A binder for this site faces a mixed chemical problem. The target, a bacterial HicA family toxin from a type II toxin-antitoxin system, presents a strand edge whose backbone can form hydrogen bonds, nonpolar side chains on its sheet and a neighboring helix, and charged residues around them. The binder has to cover the greasy surface without stranding polar groups away from water.

Target sequence: MTKSRKLLDRIRNNPKAVSFDDLDKALRDCGFTRRQPRGGSSHYFYTYGEQTLSVPYKRPYVREIYVKHALALIEQAMEEDV

Starting minibinder, 87 residues: DIERRLRRDASGLIIELIRIDDKESGVIVVKLKIRDLSGKEEYSFSGVVETDEEYKRIEDAFNKFIDENPGKIKAPSQVLEAIEKHF

Computed backbone of the complex, before any changes:
């Protein structure tokens, strides 16, 4: 939990410079389950409850729009775990 | 931003595929929202594609799945499974 809080703070502070590995860890630490669809997609799918988010693998950074979408779902998931 | 919705009613569900053209980034946000007949949301998905052609493949797979499975959708995740490889 402490590690995930620090990671989330870094992501929130600079959503334009977030690696896939950082975003992946933040999502998984919050209880999202990752899977990769078959067929060669570069996207990974993250599920929490009845919500699923698609995130592309990209280097060096994931585009800000994906980071913002992920943060919104992470914050919602954290509120449910009060 | 320009939003377009495609609604299909099937298997006692209201199934919407939503396209949002994000003006700032130039990508296409794709949402899938599934509600029961009372309007309660049962499932949601959000993803992004970058071209009209990518979106068209998703739309075609979406429509094909609904057309081929009338009354046979047991879980909302099956709709996502039908389109996910196109992301």
């Amino acid at each position: 939990m402490t590690k995930s809080r620090k990671l989330l703070d870094r992501i929130r502070n600079n959503p334009k410079a977030v690696s896939f590995d950082d975003l992946d860890k933040a999502l998984r630490d919050c209880g999202f389950t990752r899977r990769q669809p078959r067929g060669g997609s570069s996207h990974y799918f993250y599920t929490y409850g009845e919500q699923t988010l698609s995130v592309p693998y990209k280097r060096p950074y994931v585009r800000e729009i994906y980071v913002k979408h992920a943060l919104a779902l992470i914050e919602q998931a954290m509120e449910e775990d009060v | 931003d320009i939003e377009r919705r495609l609604r299909r009613d099937a298997s006692g569900l209201i199934i919407e595929l939503i396209r949002i053209d994000d003006k700032e980034s130039g990508v296409i946000v794709v949402k899938l929202k599934i509600r029961d007949l009372s309007g309660k949301e049962e499932y949601s998905f959000s993803g992004v594609v970058e071209t009209d052609e990518e979106y068209k493949r998703i739309e075609d797979a979406f429509n094909k799945f609904i057309d081929e499975n009338p009354g046979k959708i047991k879980a909302p995740s099956q709709v996502l499974e039908a389109i996910e490889k196109h992301f």

All structures and binding effects described here are predicted by computation, not measured in a laboratory. In the starting complex, the binder's fourth strand pairs with the target's strand edge, and its second helix lies against the target's sheet. Each trial makes one swap in the template, meaning the best design so far.

## Trial 1: Y43G

Q: Binder Tyr43, on the fourth strand, rests against target Glu50 and hydrogen-bonds to target Thr52. What does Y43G do?

A: Predicted affinity is about the same, and the template stays. Gly43 only grazes target Glu50, which suggests that the tyrosine's contacts add little net stability.

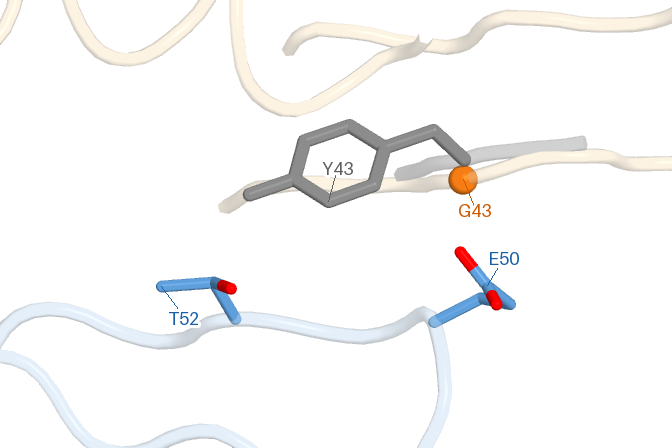
Y43G beside target Glu50 and Thr52, with the old side chain gray, the new one orange and target residues blue. Dashes in these pictures mark polar contacts in a single prediction; only those that persist from model to model count as bonds in the text.

## Trial 2: L80V

Q: Leu80, in the binder's second helix, touches target Phe45 and Thr52. How does L80V fare?

A: It ranks about level and is not kept. Val80 makes no lasting target contact, and binder Glu84 loses target Pro37 amid other packing shifts. The leucine's reach appears dispensable.

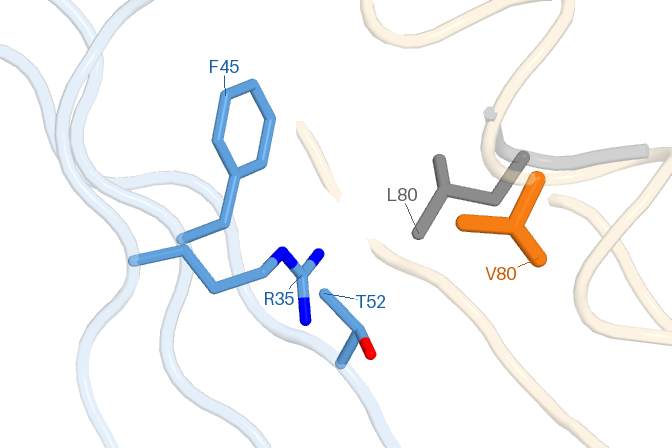
L80V with target Arg35, Phe45 and Thr52.

## Trial 3: S25Y

Q: Binder Ser25, in a loop, makes a backbone hydrogen bond to target Arg63. What follows from S25Y?

A: Predicted affinity rises, and this design becomes the template. Tyr25 keeps the backbone bond, adds hydrogen bonds to target Glu64 and Lys68, and lies against Glu64 and Ile65. A large ring with a polar tip probably suits this partly greasy, partly charged stretch of helix.

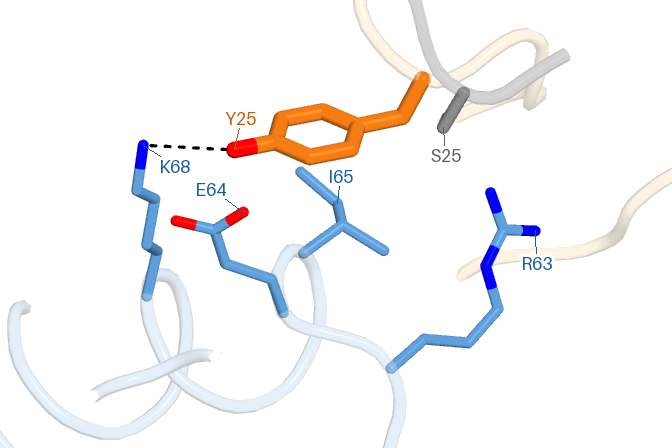
S25Y with target Arg63, Glu64, Ile65 and Lys68.

## Trial 4: E84A

Q: Binder Glu84, in the second helix, forms a salt bridge with target Arg35 and touches target Pro37 and Phe45. What is the effect of E84A?

A: The swap is computed to be roughly neutral and is not adopted. Ala84 retains both packing contacts, while binder Glu81 takes over the bridge to Arg35, which may compensate.

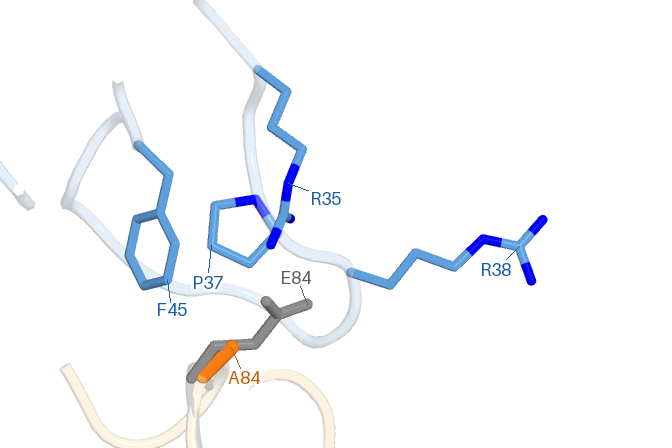
E84A with target Arg35, Pro37, Arg38 and Phe45.

## Trial 5: F87R

Q: Phe87, at the binder's C-terminus, sits against target His43 and Phe45. What happens with F87R?

A: Predicted affinity falls sharply. Arg87 finds no stable partner, and binder Lys85 loses target Gly39. A charged side chain likely prefers water to this aromatic patch.

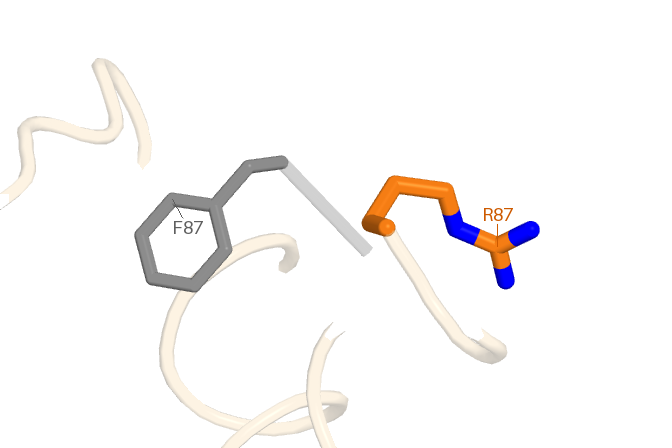
F87R, with the old binder laid onto the new pose.

## Trial 6: F87Y

Q: F87Y adds a hydroxyl to the binder ring that meets target His43 and Phe45. How does it rank?

A: It ranks lower than the template. Tyr87 keeps both contacts and adds a backbone hydrogen bond to target Ser41, so the contacts do not explain the loss. The hydroxyl may be costly to bury.

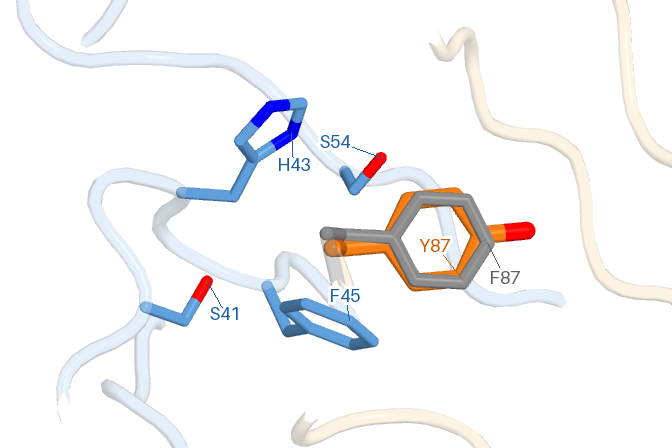
F87Y with target Ser41, His43, Phe45 and Ser54.

## Trial 7: F87K

Q: What if F87K puts a flexible, charged chain where binder Phe87 meets target His43 and Phe45?

A: The variant underperforms in silico, so Phe87 stays. Lys87 reaches His43 but not target Phe45, and binder Lys85 again loses target Gly39. Together, the swaps here suggest a preference for a wholly nonpolar ring.

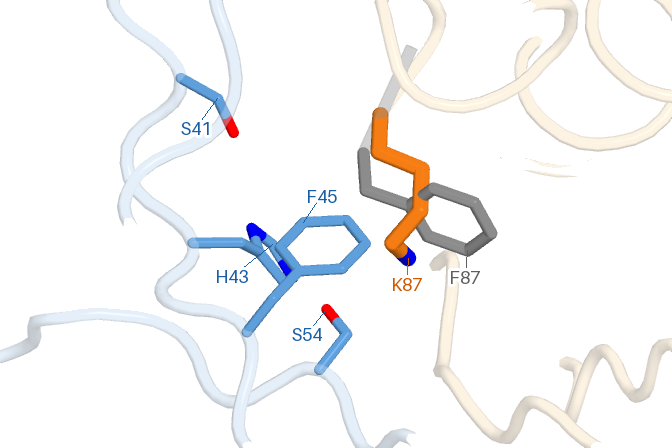
F87K with target Ser41, His43, Phe45 and Ser54.

## Trial 8: V48T

Q: Binder Val48, on the fourth strand, leans on target Tyr66. What does the similarly shaped but polar threonine of V48T bring?

A: The ranking hardly moves, and Val48 stays. Thr48 still touches Tyr66 and also hydrogen-bonds to it. The new bond may only repay the cost of taking the hydroxyl out of water.

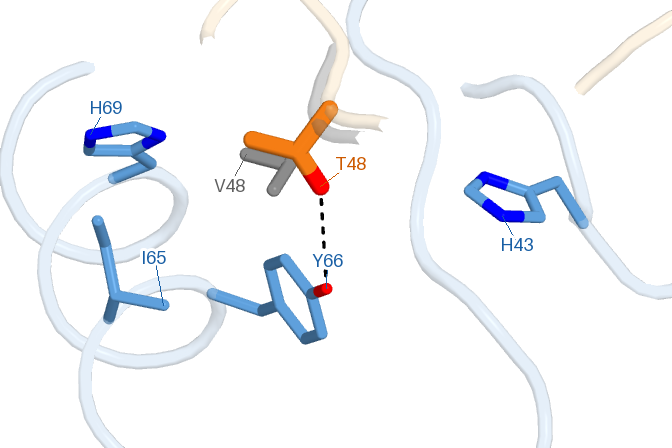
V48T with target His43, Ile65, Tyr66 and His69.

## Trial 9: K85L

Q: Lys85, in the binder's second helix, contacts target Gly39. How does K85L compare?

A: Predicted affinity holds about steady, and the template is unchanged. Leu85 merely brushes target Arg38 and Ser41, probably burying too little surface to matter. New contacts from the binder's fourth strand to target Leu53 and His69 bring no evident benefit.

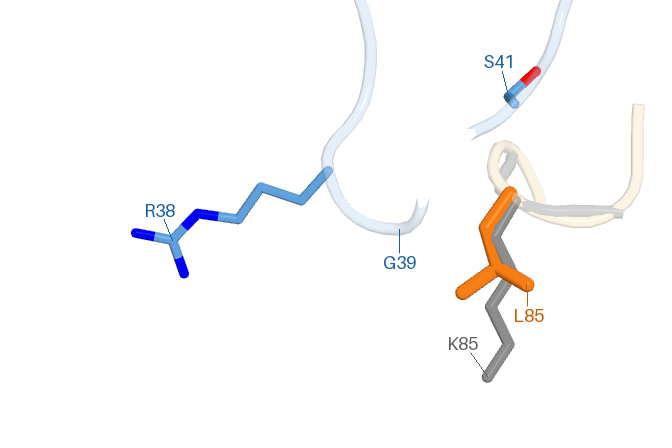
K85L with target Arg38, Gly39 and Ser41.

## Trial 10: L80F

Q: L80F enlarges the binder helix residue that touches target Phe45 and Thr52. What results?

A: The swap is predicted to destabilize the complex. Phe80 keeps both contacts, but binder Glu84 loses target Pro37 and binder Phe87 loses target Phe45. Since valine is tolerated here, the likely problem is bulk that displaces neighbors.

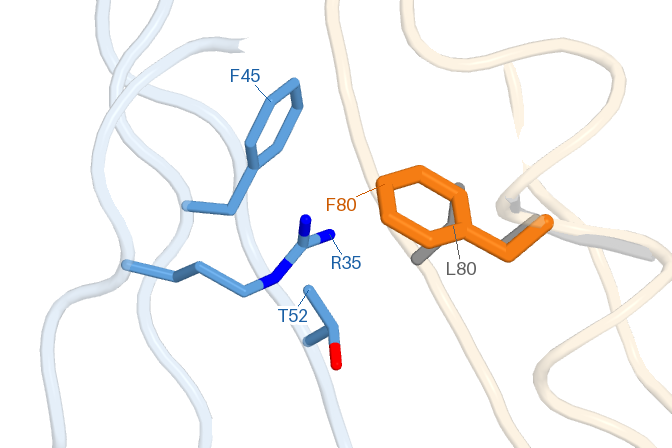
L80F with target Arg35, Phe45 and Thr52.

## Trial 11: S46I

Q: Binder Ser46, on the fourth strand, pairs backbone to backbone with target Thr52 and Ser54. What does S46I do?

A: It is predicted to stabilize the complex greatly, and Ile46 joins Tyr25 in the template. The backbone bonds persist, and the new side chain nestles against target Leu53 and His69. Binder Phe45 also gains Leu53, and binder Tyr25 now packs against target Lys68. Isoleucine probably fills space that serine leaves open, and its branched shape suits a strand.

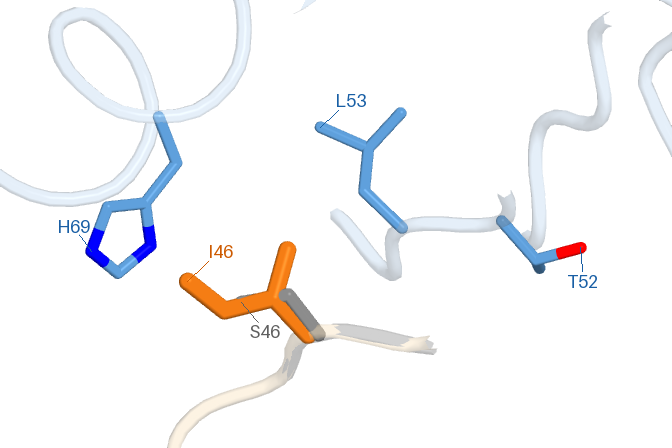
S46I with target Thr52, Leu53 and His69.

## Trial 12: E24L

Q: Binder Glu24, in a loop, makes only glancing contact with target Lys68. How does E24L fare?

A: It ranks far lower. The binder cannot be placed reliably on the target, so contacts offer no explanation. One possibility is that this loop needs a polar or acidic residue here.

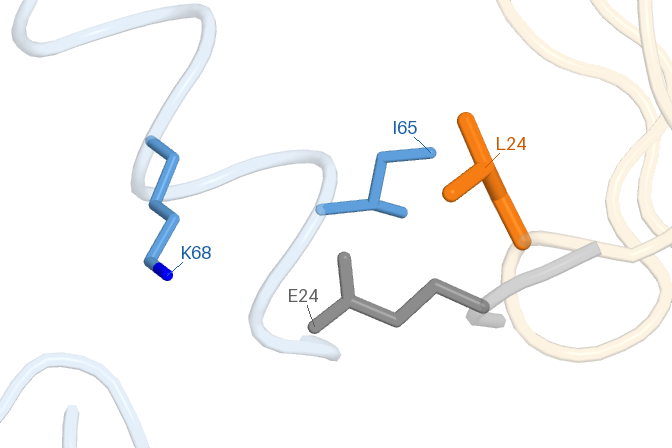
E24L with target Ile65 and Lys68.

## Trial 13: E50R

Q: Binder Glu50, in the loop after the fourth strand, forms a salt bridge with target Arg63. What comes of E50R?

A: The swap is computed to be strongly unfavorable. Arg50 has no persistent contact with the target. Reversing the charge removes the bridge and probably adds repulsion from Arg63.

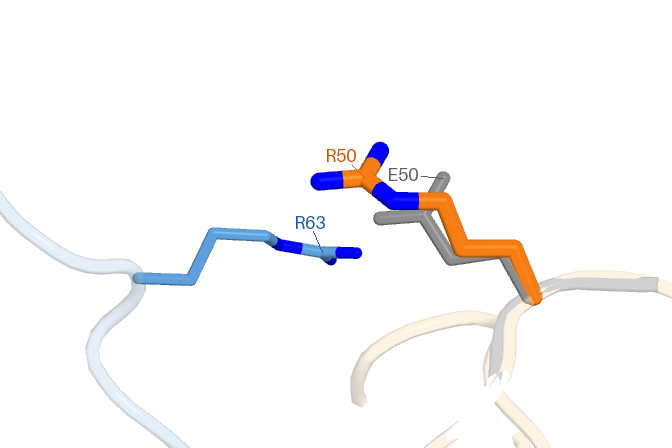
E50R with target Arg63.

## Trial 14: I46Q

Q: Binder Ile46 pairs with the target strand and touches target Leu53 and His69. What is the effect of I46Q?

A: Predicted affinity falls, so Ile46 stays. Gln46 keeps the same partners, but binder Tyr43 loses target Glu50 and binder Phe45 loses target Leu53. As serine and glutamine both trail isoleucine, nonpolar character and shape seem to matter as well as reach.

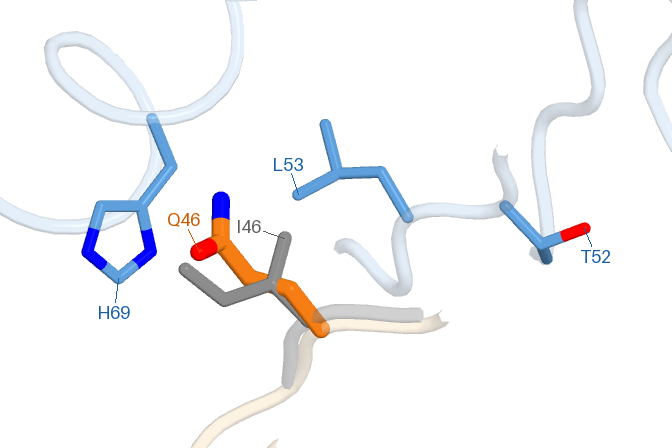
I46Q with target Thr52, Leu53 and His69.

## Trial 15: E24D

Q: E24D shortens the binder loop residue that grazes target Lys68. Where does it rank?

A: It roughly ties with the template, which keeps Glu24. Asp24 has no regular target contact. Set beside the leucine result, this suggests that charge or polarity counts for more here than direct contact.

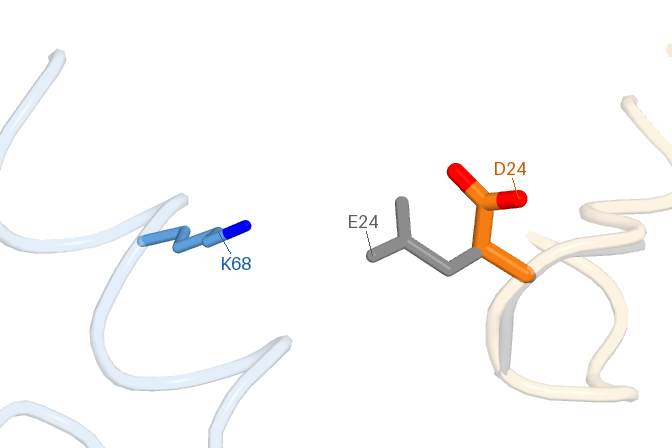
E24D with target Lys68.

## Trial 16: E84A

Q: Binder Glu84 still bridges to target Arg35 and touches target Pro37 and Phe45. What does E84A do now that the template carries Ile46?

A: This time it underperforms in silico. Binder Glu81 again picks up Arg35, but Ala84 holds only target Phe45. Losing Pro37 along with the original bridge may be the difference, and a swap tolerated in one template need not be tolerated in another.

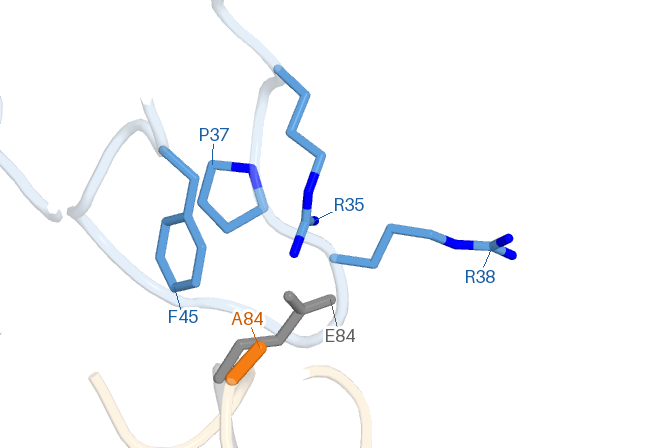
E84A with target Arg35, Pro37, Arg38 and Phe45.

## Trial 17: E50D

Q: Binder Glu50 pairs its charge with target Arg63. What happens when E50D shortens it by one carbon?

A: The design ranks lower. Asp50 still makes the salt bridge, but binder Tyr43 loses its contact with target Glu50. The shorter acid may have to shift the binder to reach Arg63, so length appears to matter alongside charge.

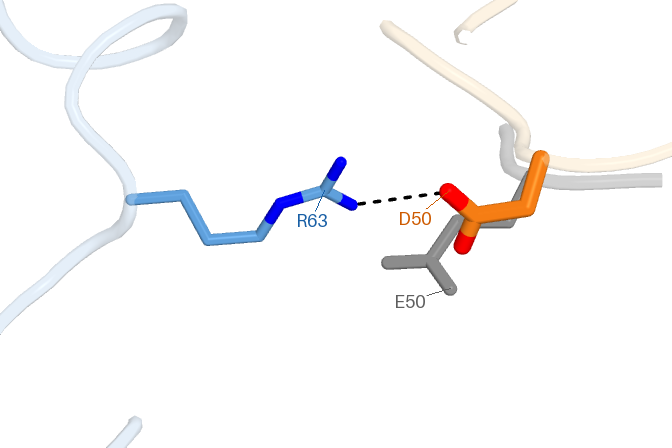
E50D with target Arg63.

## Trial 18: E84I

Q: E84I puts a branched, nonpolar side chain where binder Glu84 meets target Arg35, Pro37 and Phe45. How does it compare?

A: It is computed to be unfavorable. Ile84 touches only target Phe45, which binder Phe87 no longer reaches, while binder Glu81 bridges to Arg35. As with alanine in this template, the substitute bridge seems insufficient to make up for the lost contacts.

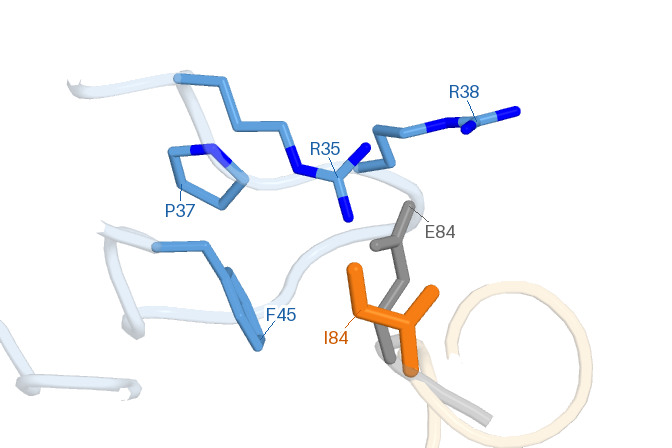
E84I with target Arg35, Pro37, Arg38 and Phe45.

## Trial 19: V27P

Q: Val27, on the binder's third strand, lightly touches target Arg63 and Ile65 in the template. What follows from V27P?

A: The swap is predicted to destabilize the complex. Pro27 rests on Arg63, but binder Tyr25 loses its hydrogen bonds to target Glu64 and Lys68. Proline restricts the backbone and lacks an amide hydrogen, so it probably distorts the strand and the adjoining loop.

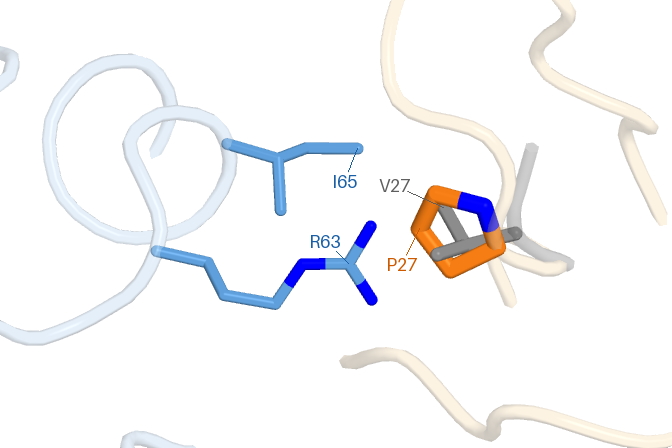
V27P with target Arg63 and Ile65.

## What the predictions favor

The best design overall carries S25Y and S46I, and it ranks far higher than the start, with a confidently predicted interface.

Final sequence: DIERRLRRDASGLIIELIRIDDKEYGVIVVKLKIRDLSGKEEYSFIGVVETDEEYKRIEDAFNKFIDENPGKIKAPSQVLEAIEKHF

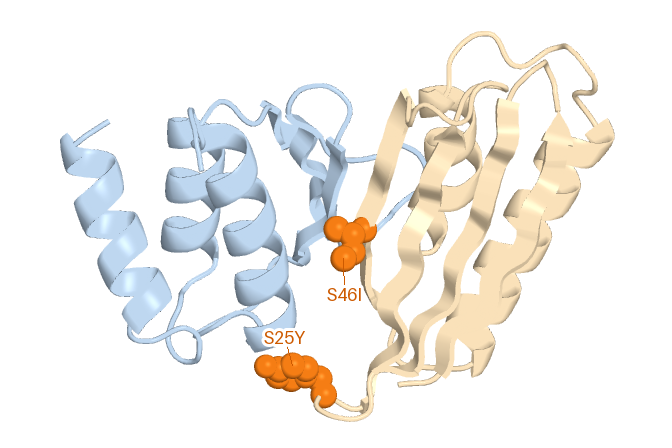
The whole final complex, with the target pale blue, the binder pale orange and the side chains changed by S25Y and S46I as orange spheres.

The predictions favor a binder whose residues 44 and 46 pair through their backbones with target Glu50, Thr52 and Ser54, with a branched, nonpolar side chain at 46 covering target Leu53 and His69. On one side of this strand, they favor tyrosine at binder position 25, against target Glu64, Ile65 and Lys68, and a full-length glutamate at 50 for target Arg63. On the other, they favor phenylalanine at binder position 87, against target His43 and Phe45, and, in the final template, glutamate at 84 for target Arg35 and Pro37.

The binder has some latitude, since Y43G, V48T, L80V and K85L each leave predicted affinity about the same in the template tested. The binder changes to avoid are a positive charge at 50 or 87, a hydroxyl on the ring at 87, a polar residue at 46, aromatic bulk at 80, proline at 27, and leucine in place of an acid at 24.